The surface covered on the target, the bacterial protein COG2929, has two parts. A helix near the N terminus lies mainly under the heavy chain (HC) of an antibody Fv, and a patch of hydrophobic residues bordered by charges lies under the light chain (LC). All structures and binding effects here are computed, not measured.

Target: MKITWSEEKNIELESLRGLNFEMVLAAIDDGKILADEQHPNLKDYGHQRILILNIDGYAVTVPYVINNNEIFLKTMFKDRKIQRRYYGK

Starting design: VH: QVQLVQSGAEVKKPGASVKVSCKASGYTFAKYFTHWVRQAPGQGLEWMGYILPAYGLIKYNEKFRGKATMTSDTSASTAYMELSSLRSDDTAVYYCARNDPGYYSSAYWGQGTTVTVSS VL: DIVMTQSPSTLSASVGDRVTITCKASQDIYTMLAWYQQKPGKAPKLLISDADSLQSGVPSRFSGSGSGTEFTLTISSLQPDDFATYFCQQTAEEPLTFGQGTKLEIK

Predicted starting complex, target first:
């Protein structure tokens, strides 16, 4: 399944957070998926899912949607609550 | 330290335009998002868009596309917002703001520029 | 557009009271919510980013909580300086919409 994203968003994330969507591909290839969850509000977000990845020892949350057998990455961010959930710190 | 200083108050007639400036100091202007936020008299805050000068990236709230034009001059560390075809409901205080590092939330704000549109 | 709904619109309270302001998002914004304080004639001041991260210099009586679609700002013991209007803003998806505001008034 093809993974895609907005390059404009990719630039924003690099500038904002020092993160980019290429890191998602690398983490998936390295088997660093911690979770893949469906959005709990199916009525308004039935196609939205959340990847949680280990990137450089941090839990990184990646909301995405599936369109026509393509994965579209919406954004990515670090979350200390999720970090504690998976690493106990 | 980080400071945003905006141009002074403007009084305009309907149909005119106005260009508000926002001069940044204390940081590398081009590397941060500069947001524009409006507040009509007695009303809440309304996000208008942002500019990221290092990449020439500009995002508008679609509500203001065609009304607002955001530009920047990196050599002067200054962001600009021009409002065209002014109407009385464009009367508001217009703020510029710089993002909190790592977030889109705005940690540093200009003092605001009051634009009054009246006959 | 993500609609942010604050409650209450106006809150009357006394010095020393514990107050809670709620912000609800029309869709999941994860933890991507900021709280601002604004006094008349002044620019907004960022209090909290990322739902619960207190900005430097903000008194510890301010706290934020929540994730998903429901968020709260709590002031544990109201001080005279805290009478102001409070706004939430979602930062998950453009346009980066604000709540309509909650005016906190002295009783």
């Amino acid at each position: 399944m093809k993974i895609t994203w907005s390059e404009e968003k990719n630039i924003e994330l690099e500038s904002l957070r020092g993160l980019n969507f290429e890191m998602v591909l690398a983490a998936i290839d390295d088997g660093k998926i911690l979770a893949d969850e469906q959005h709990p509000n199916l009525k308004d977000y039935g196609h939205q899912r959340i990847l949680i990845l280990n990137i450089d020892g941090y839990a990184v949350t990646v909301p995405y949607v599936i369109n026509n057998n393509e994965i579209f990455l919406k954004t990515m961010f670090k979350d200390r609550k999720i970090q504690r959930r998976y690493y106990g710190k | 330290q980080v400071q945003l200083v905006q141009s002074g108050a403007e009084v305009k007639k309907p149909g005119a335009s106005v260009k508000v400036s926002c001069k940044a100091s204390g940081y590398t202007f081009a590397k941060y998002f500069t947001h524009w936020v409006r507040q009509a008299p007695g009303q809440g805050l309304e996000w208008m868009g942002y500019i990221l000068p290092a990449y020439g990236l500009i995002k508008y709230n679609e509500k203001f596309r065609g009304k607002a034009t955001m530009t920047s001059d990196t050599s002067a560390s200054t962001a600009y917002m021009e409002l065209s075809s002014l109407r009385s409901d464009d009367t508001a205080v217009y703020y510029c703001a710089r993002n909190d590092p790592g977030y889109y939330s705005s940690a540093y704000w200009g003092q605001g520029t009051t634009v009054t549109v009246s006959s | 557009d993500i609609v942010m709904t604050q409650s209450p619109s106006t809150l009357s309270a006394s010095v020393g009271d514990r107050v809670t302001i709620t912000c609800k998002a029309s869709q999941d914004i994860y933890t991507m919510l900021a709280w601002y304080q604004q006094k008349p004639g002044k620019a907004p001041k960022l209090l909290i980013s990322d739902a619960d991260s207190l900005q430097s210099g903000v008194p510890s009586r301010f706290s934020g909580s929540g994730s998903g679609t429901e968020f709260t700002l709590t002031i544990s013991s109201l001080q005279p300086d805290d009478f102001a209007t409070y706004f939430c803003q979602q930062t998950a998806e453009e346009p980066l919409t604000f709540g309509q505001g909650t005016k906190l008034e002295i009783k």

Numbering is sequential along each chain. Binder residues carry HC or LC, and unprefixed residues belong to the target. The reference is the best design so far, initially the starting one.

## Variant 1: LC Q27N

LC Q27, in CDR-L1, rests against Y45. Judged against the reference, asparagine confers greatly diminished predicted binding. No reliable pose emerges; the shorter side chain may fail to reach Y45.

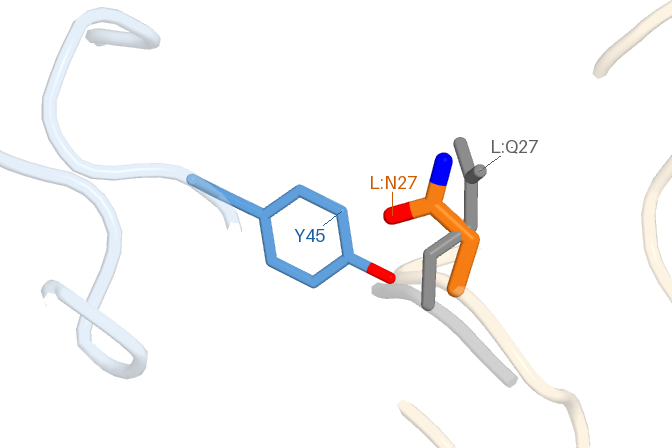
LC Q27N beside Y45, with the old side chain gray, the new one orange and the target blue. Dashes in these pictures mark polar contacts in a single prediction; the text goes by what most predictions agree on, which may be fewer bonds.

## Variant 2: LC M32L

LC M32, also in CDR-L1, touches F77. In the presence of leucine, predicted binding appears diminished. The pose is uncertain, but a branched side chain may fit less easily than flexible methionine.

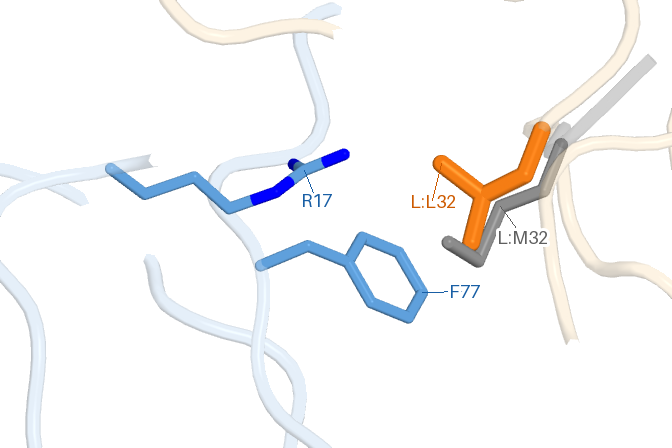
LC M32L with R17 and F77.

## Variant 3: LC Q27F

Phenylalanine replaces the glutamine lying against Y45. Predicted outcome: a strongly destabilized complex. The binder cannot be placed with confidence. Since asparagine also fares badly, glutamine's combination of reach and slenderness may matter.

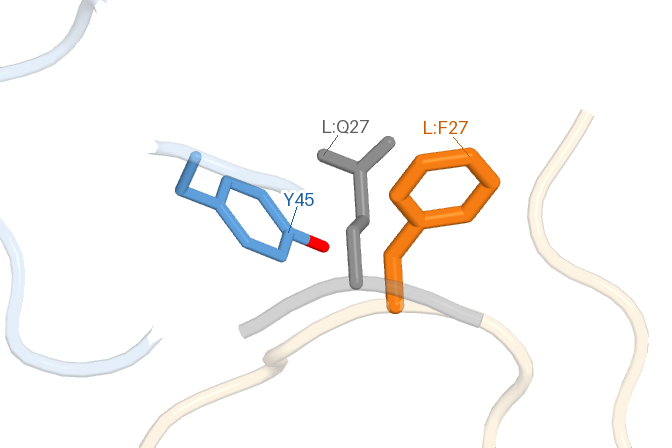
LC Q27F beside Y45.

## Variant 4: HC Y55R

HC Y55, in CDR-H2, leans on I11. Against the reference, arginine confers essentially no change in predicted binding. It keeps that contact and adds a salt bridge to E14, perhaps offset by lost LC contacts with I50 and K81. The replacement is not kept.

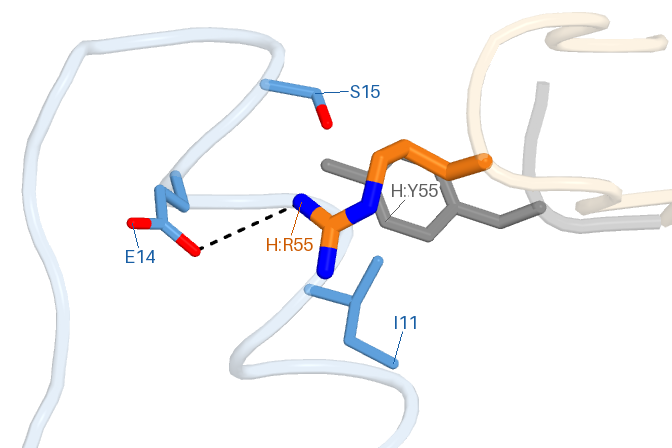
HC Y55R with I11, E14 and S15.

## Variant 5: HC Y103F, LC Y30R

HC Y103, in CDR-H3, grazes L16. LC Y30 hydrogen-bonds to Q48 and nestles among I50, P63 and F77. With both replacements, predicted binding appears sharply diminished, and no dependable pose results. A charge in this hydrophobic patch is the likelier cause, though neither change is isolated.

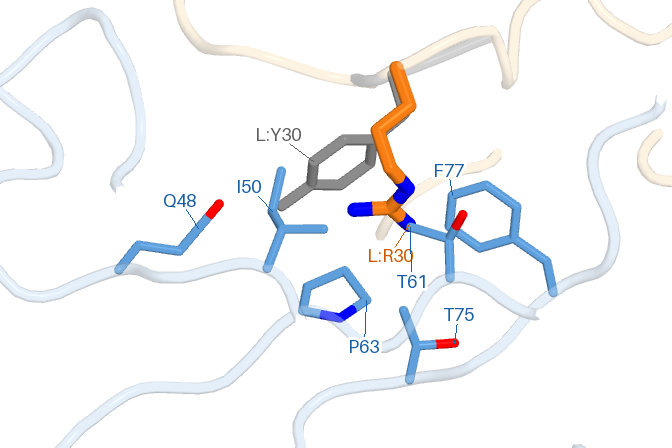
LC Y30R laid onto the reference pose, near Q48, I50, P63 and F77.

## Variant 6: HC Y50H, LC M32Y

HC Y50, in CDR-H2, hydrogen-bonds to E12, while LC M32 contacts F77. The pair is predicted to destabilize the complex severely, leaving its geometry uncertain. Histidine may fall short of E12, tyrosine may crowd F77, or both.

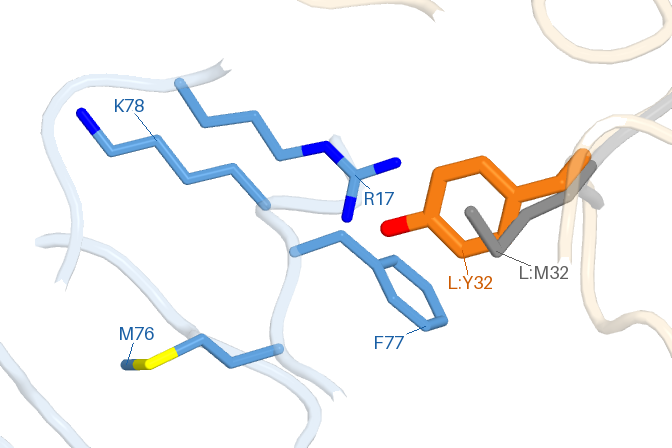
LC M32Y laid onto the reference pose, near R17, M76, F77 and K78.

## Variant 7: HC Y55R, LC Y30F

HC Y55 touches I11; LC Y30 offers its hydroxyl to Q48 and its ring to the hydrophobic patch. Judged against the reference, these replacements leave predicted binding about level. The arginine again pairs with E14, and the phenylalanine loses the Q48 bond but holds I50, P63 and F77. The ring probably matters more than the hydroxyl. Neither change is kept.

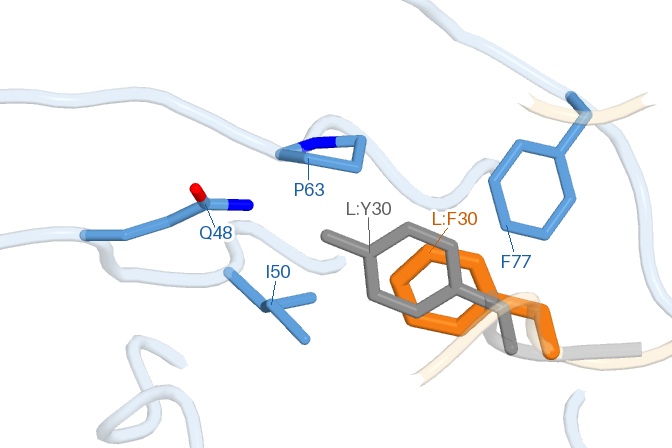
LC Y30F with Q48, I50, P63 and F77.

## Variant 8: HC Y104I

HC Y104, in CDR-H3, hydrogen-bonds to E12 and lies against L16. In the presence of isoleucine, predicted binding appears largely unaffected. The L16 contact survives, while the E12 bond and a backbone bond from HC G102 to L16 disappear, suggesting that both are dispensable. The reference stands.

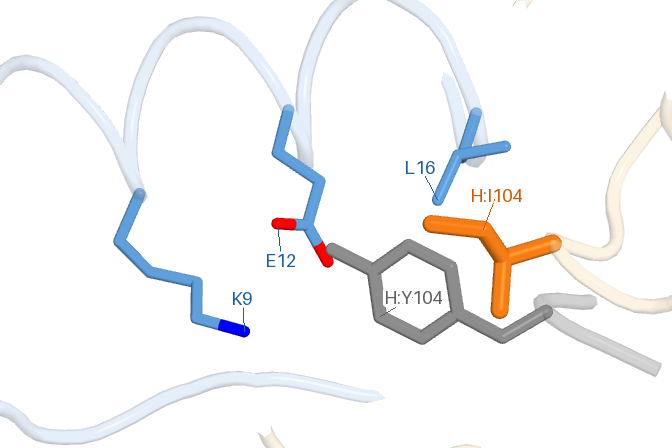
HC Y104I with K9, E12 and L16.

## Variant 9: HC G102V

HC G102 and L16 share a hydrogen bond between their backbones. Computed outcome of valine: a much less stable complex. No trustworthy pose is found; so close an approach may leave no room for a side chain.

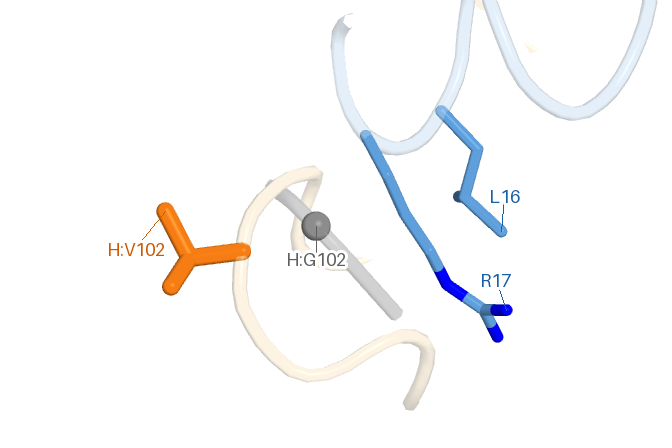
HC G102V laid onto the reference pose, near L16 and R17.

## Variant 10: HC Y104L

Leucine replaces the tyrosine that bonds to E12 and touches L16. Against the reference, it confers greatly improved predicted binding and is carried forward.

Leucine packs against both E12 and L16. HC F33 gains S15, and the LC A92 backbone bonds to K9, although the HC G102 and LC Y30 hydrogen bonds and the LC D28 contact with H39 are lost. Isoleucine is similarly hydrophobic yet brings no gain, so shape probably decides: branching farther from the backbone may suit this helix.

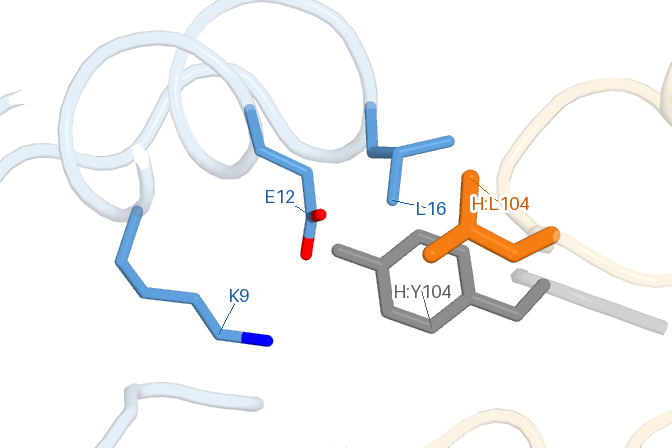
HC Y104L with K9, E12 and L16.

## Variant 11: HC Y103F, HC L104Y

HC Y103 skims L16, and HC L104 covers E12 and L16. With these replacements, predicted binding appears much diminished. The phenylalanine stays peripheral. The restored tyrosine bonds to E12 again, while the LC A92 bond to K9 goes. Given variant 10, removing leucine likely explains the drop.

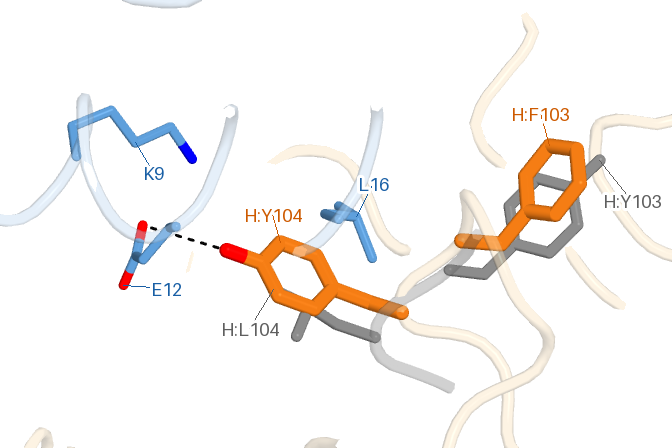
HC L104Y and HC Y103F with K9, E12 and L16.

## Variant 12: LC L33V

LC L33, in CDR-L1, has no lasting target contact. Predicted outcome: the complex is essentially unchanged. Valine also stays out of the interface, which probably explains this, although LC D28 regains H39. The reference keeps leucine.

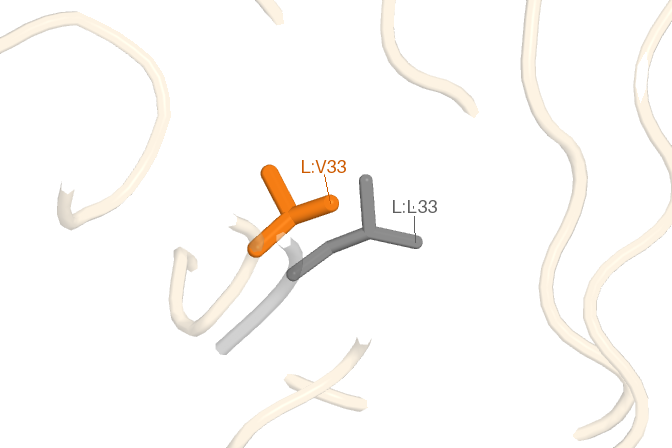
LC L33V, with no target residue near enough to draw.

## Variant 13: LC M32W

LC M32 sits against F77. Judged against the reference, tryptophan confers far weaker predicted binding. It touches R17 as well as F77, so the contacts alone do not explain the loss. As with leucine and tyrosine, the site may need methionine's pliability.

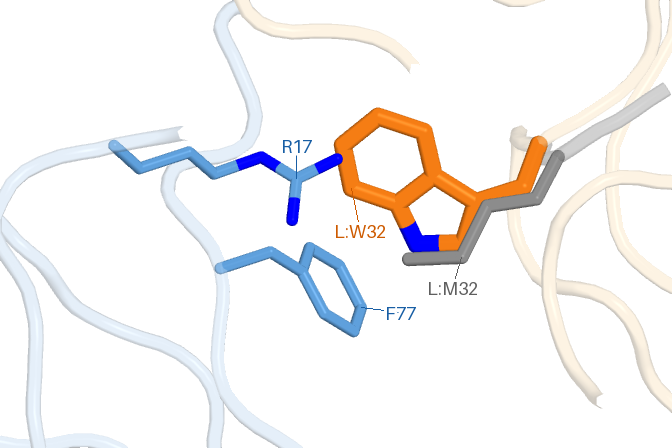
LC M32W with R17 and F77.

## Variant 14: HC N99I

HC N99, in CDR-H3, only brushes L16. In the presence of isoleucine, predicted binding appears greatly diminished. The new residue makes no persistent contact, and the binder shifts: HC P101 meets S15 and L16, HC F33 leaves E12 and L16, and HC Y50 loses its E12 bond. Asparagine may support the loop's shape.

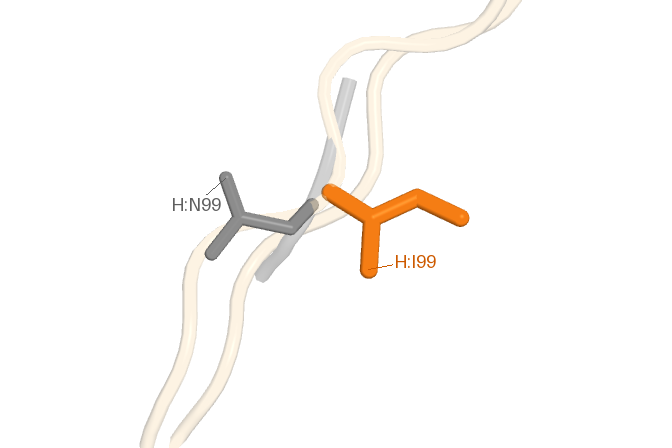
HC N99I, with the old binder laid onto the new pose and no target residue near enough to draw.

## Variant 15: LC T31F, LC A92Y

LC T31, in CDR-L1, has no stable target partner; LC A92, in CDR-L3, bonds to K9 through its backbone. Predicted outcome: the pair stabilizes the complex, and both join the reference.

The phenylalanine lies against F77 and D79, and the tyrosine against T75. LC D28 picks up H39 and LC E93 forms a salt bridge with K74, while HC L104 loses E12. Wider coverage of this target loop plausibly helps, but neither ring can be credited alone.

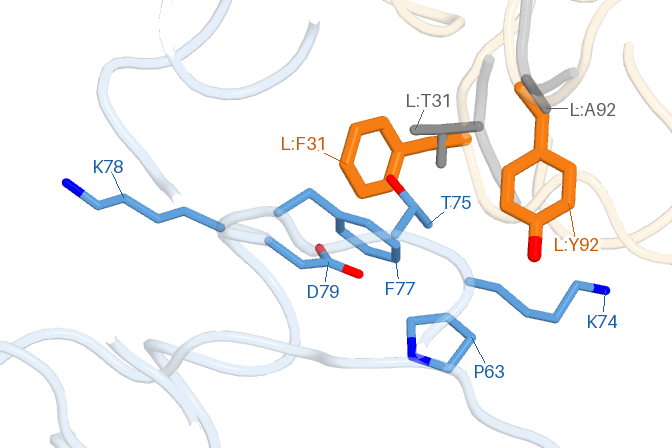
LC A92Y and LC T31F near K74, T75, F77 and D79.

## Variant 16: HC Y50K, LC E93Y

HC Y50 hydrogen-bonds to E12, and LC E93 pairs with K74. Against the reference, these replacements confer diminished predicted binding. The lysine forms a salt bridge with E12 but approaches the like charge of K9. The tyrosine touches K9 and K74 without pairing charges, and HC K59 loses a salt bridge to E8. Poorer charge matching from either change could be responsible.

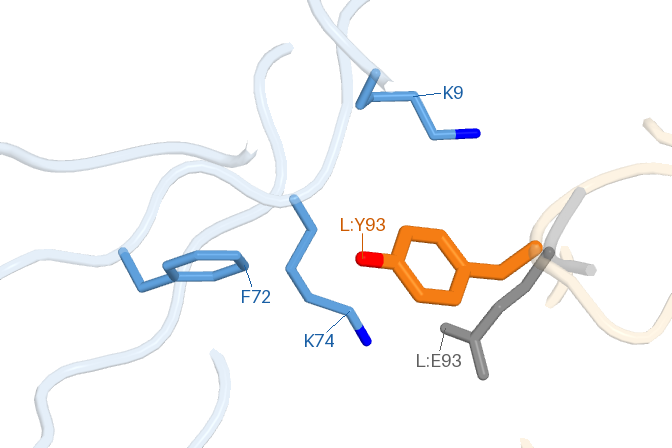
LC E93Y with K9, F72 and K74.

## Variant 17: HC Y103T

HC Y103 makes only glancing contact with L16. In the presence of threonine, predicted binding appears enhanced, and the replacement is kept. Threonine hardly reaches L16 either, so contacts offer no explanation; an effect on CDR-H3 conformation is possible.

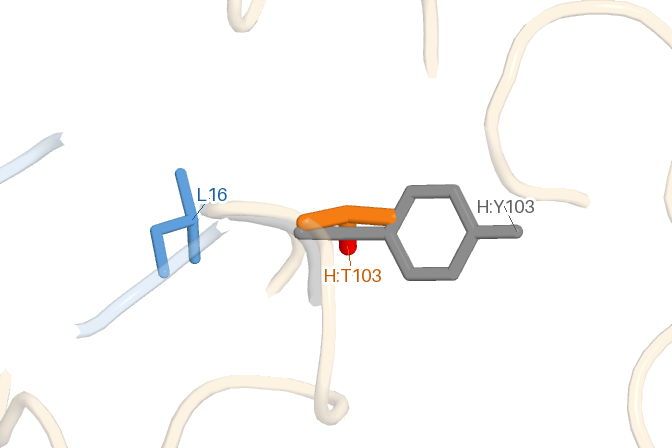
HC Y103T beside L16.

## What the predictions favor

Variant 17 is the best design overall, carrying HC Y103T, HC Y104L, LC T31F and LC A92Y. Its predicted binding is far better than that of the start, and its interface is confidently modelled.

Final design: VH: QVQLVQSGAEVKKPGASVKVSCKASGYTFAKYFTHWVRQAPGQGLEWMGYILPAYGLIKYNEKFRGKATMTSDTSASTAYMELSSLRSDDTAVYYCARNDPGTLSSAYWGQGTTVTVSS VL: DIVMTQSPSTLSASVGDRVTITCKASQDIYFMLAWYQQKPGKAPKLLISDADSLQSGVPSRFSGSGSGTEFTLTISSLQPDDFATYFCQQTYEEPLTFGQGTKLEIK

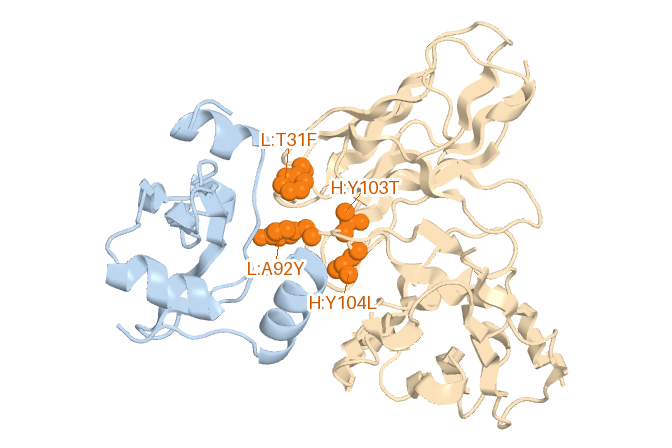
The final complex, with the target pale blue, the binder pale orange and side chains that differ from the start as orange spheres.

On the helix, the predictions favor leucine at HC 104 against L16, ahead of tyrosine or isoleucine. HC F33 and HC L57 supply further packing, and HC Y50 a neutral hydrogen bond to E12. HC 55 accepts tyrosine or arginine over I11. CDR-H3 does best with asparagine at HC 99, glycine at HC 102 and threonine at HC 103.

Around F77, they favor an aromatic ring at LC 30, flexible methionine at LC 32, and the pair LC F31 and LC Y92. At the rim, LC Q27 meets Y45, while acidic LC D52, LC E93 and LC E94 pair with R80, K74 and K9, respectively.

They disfavor shortening or enlarging LC Q27, branched or bulky residues at LC 32, and branched hydrophobic ones at HC 99 or HC 102. Paired replacements also argue, less firmly, against positive charge at LC 30 or HC 50 and against removing the acid at LC 93.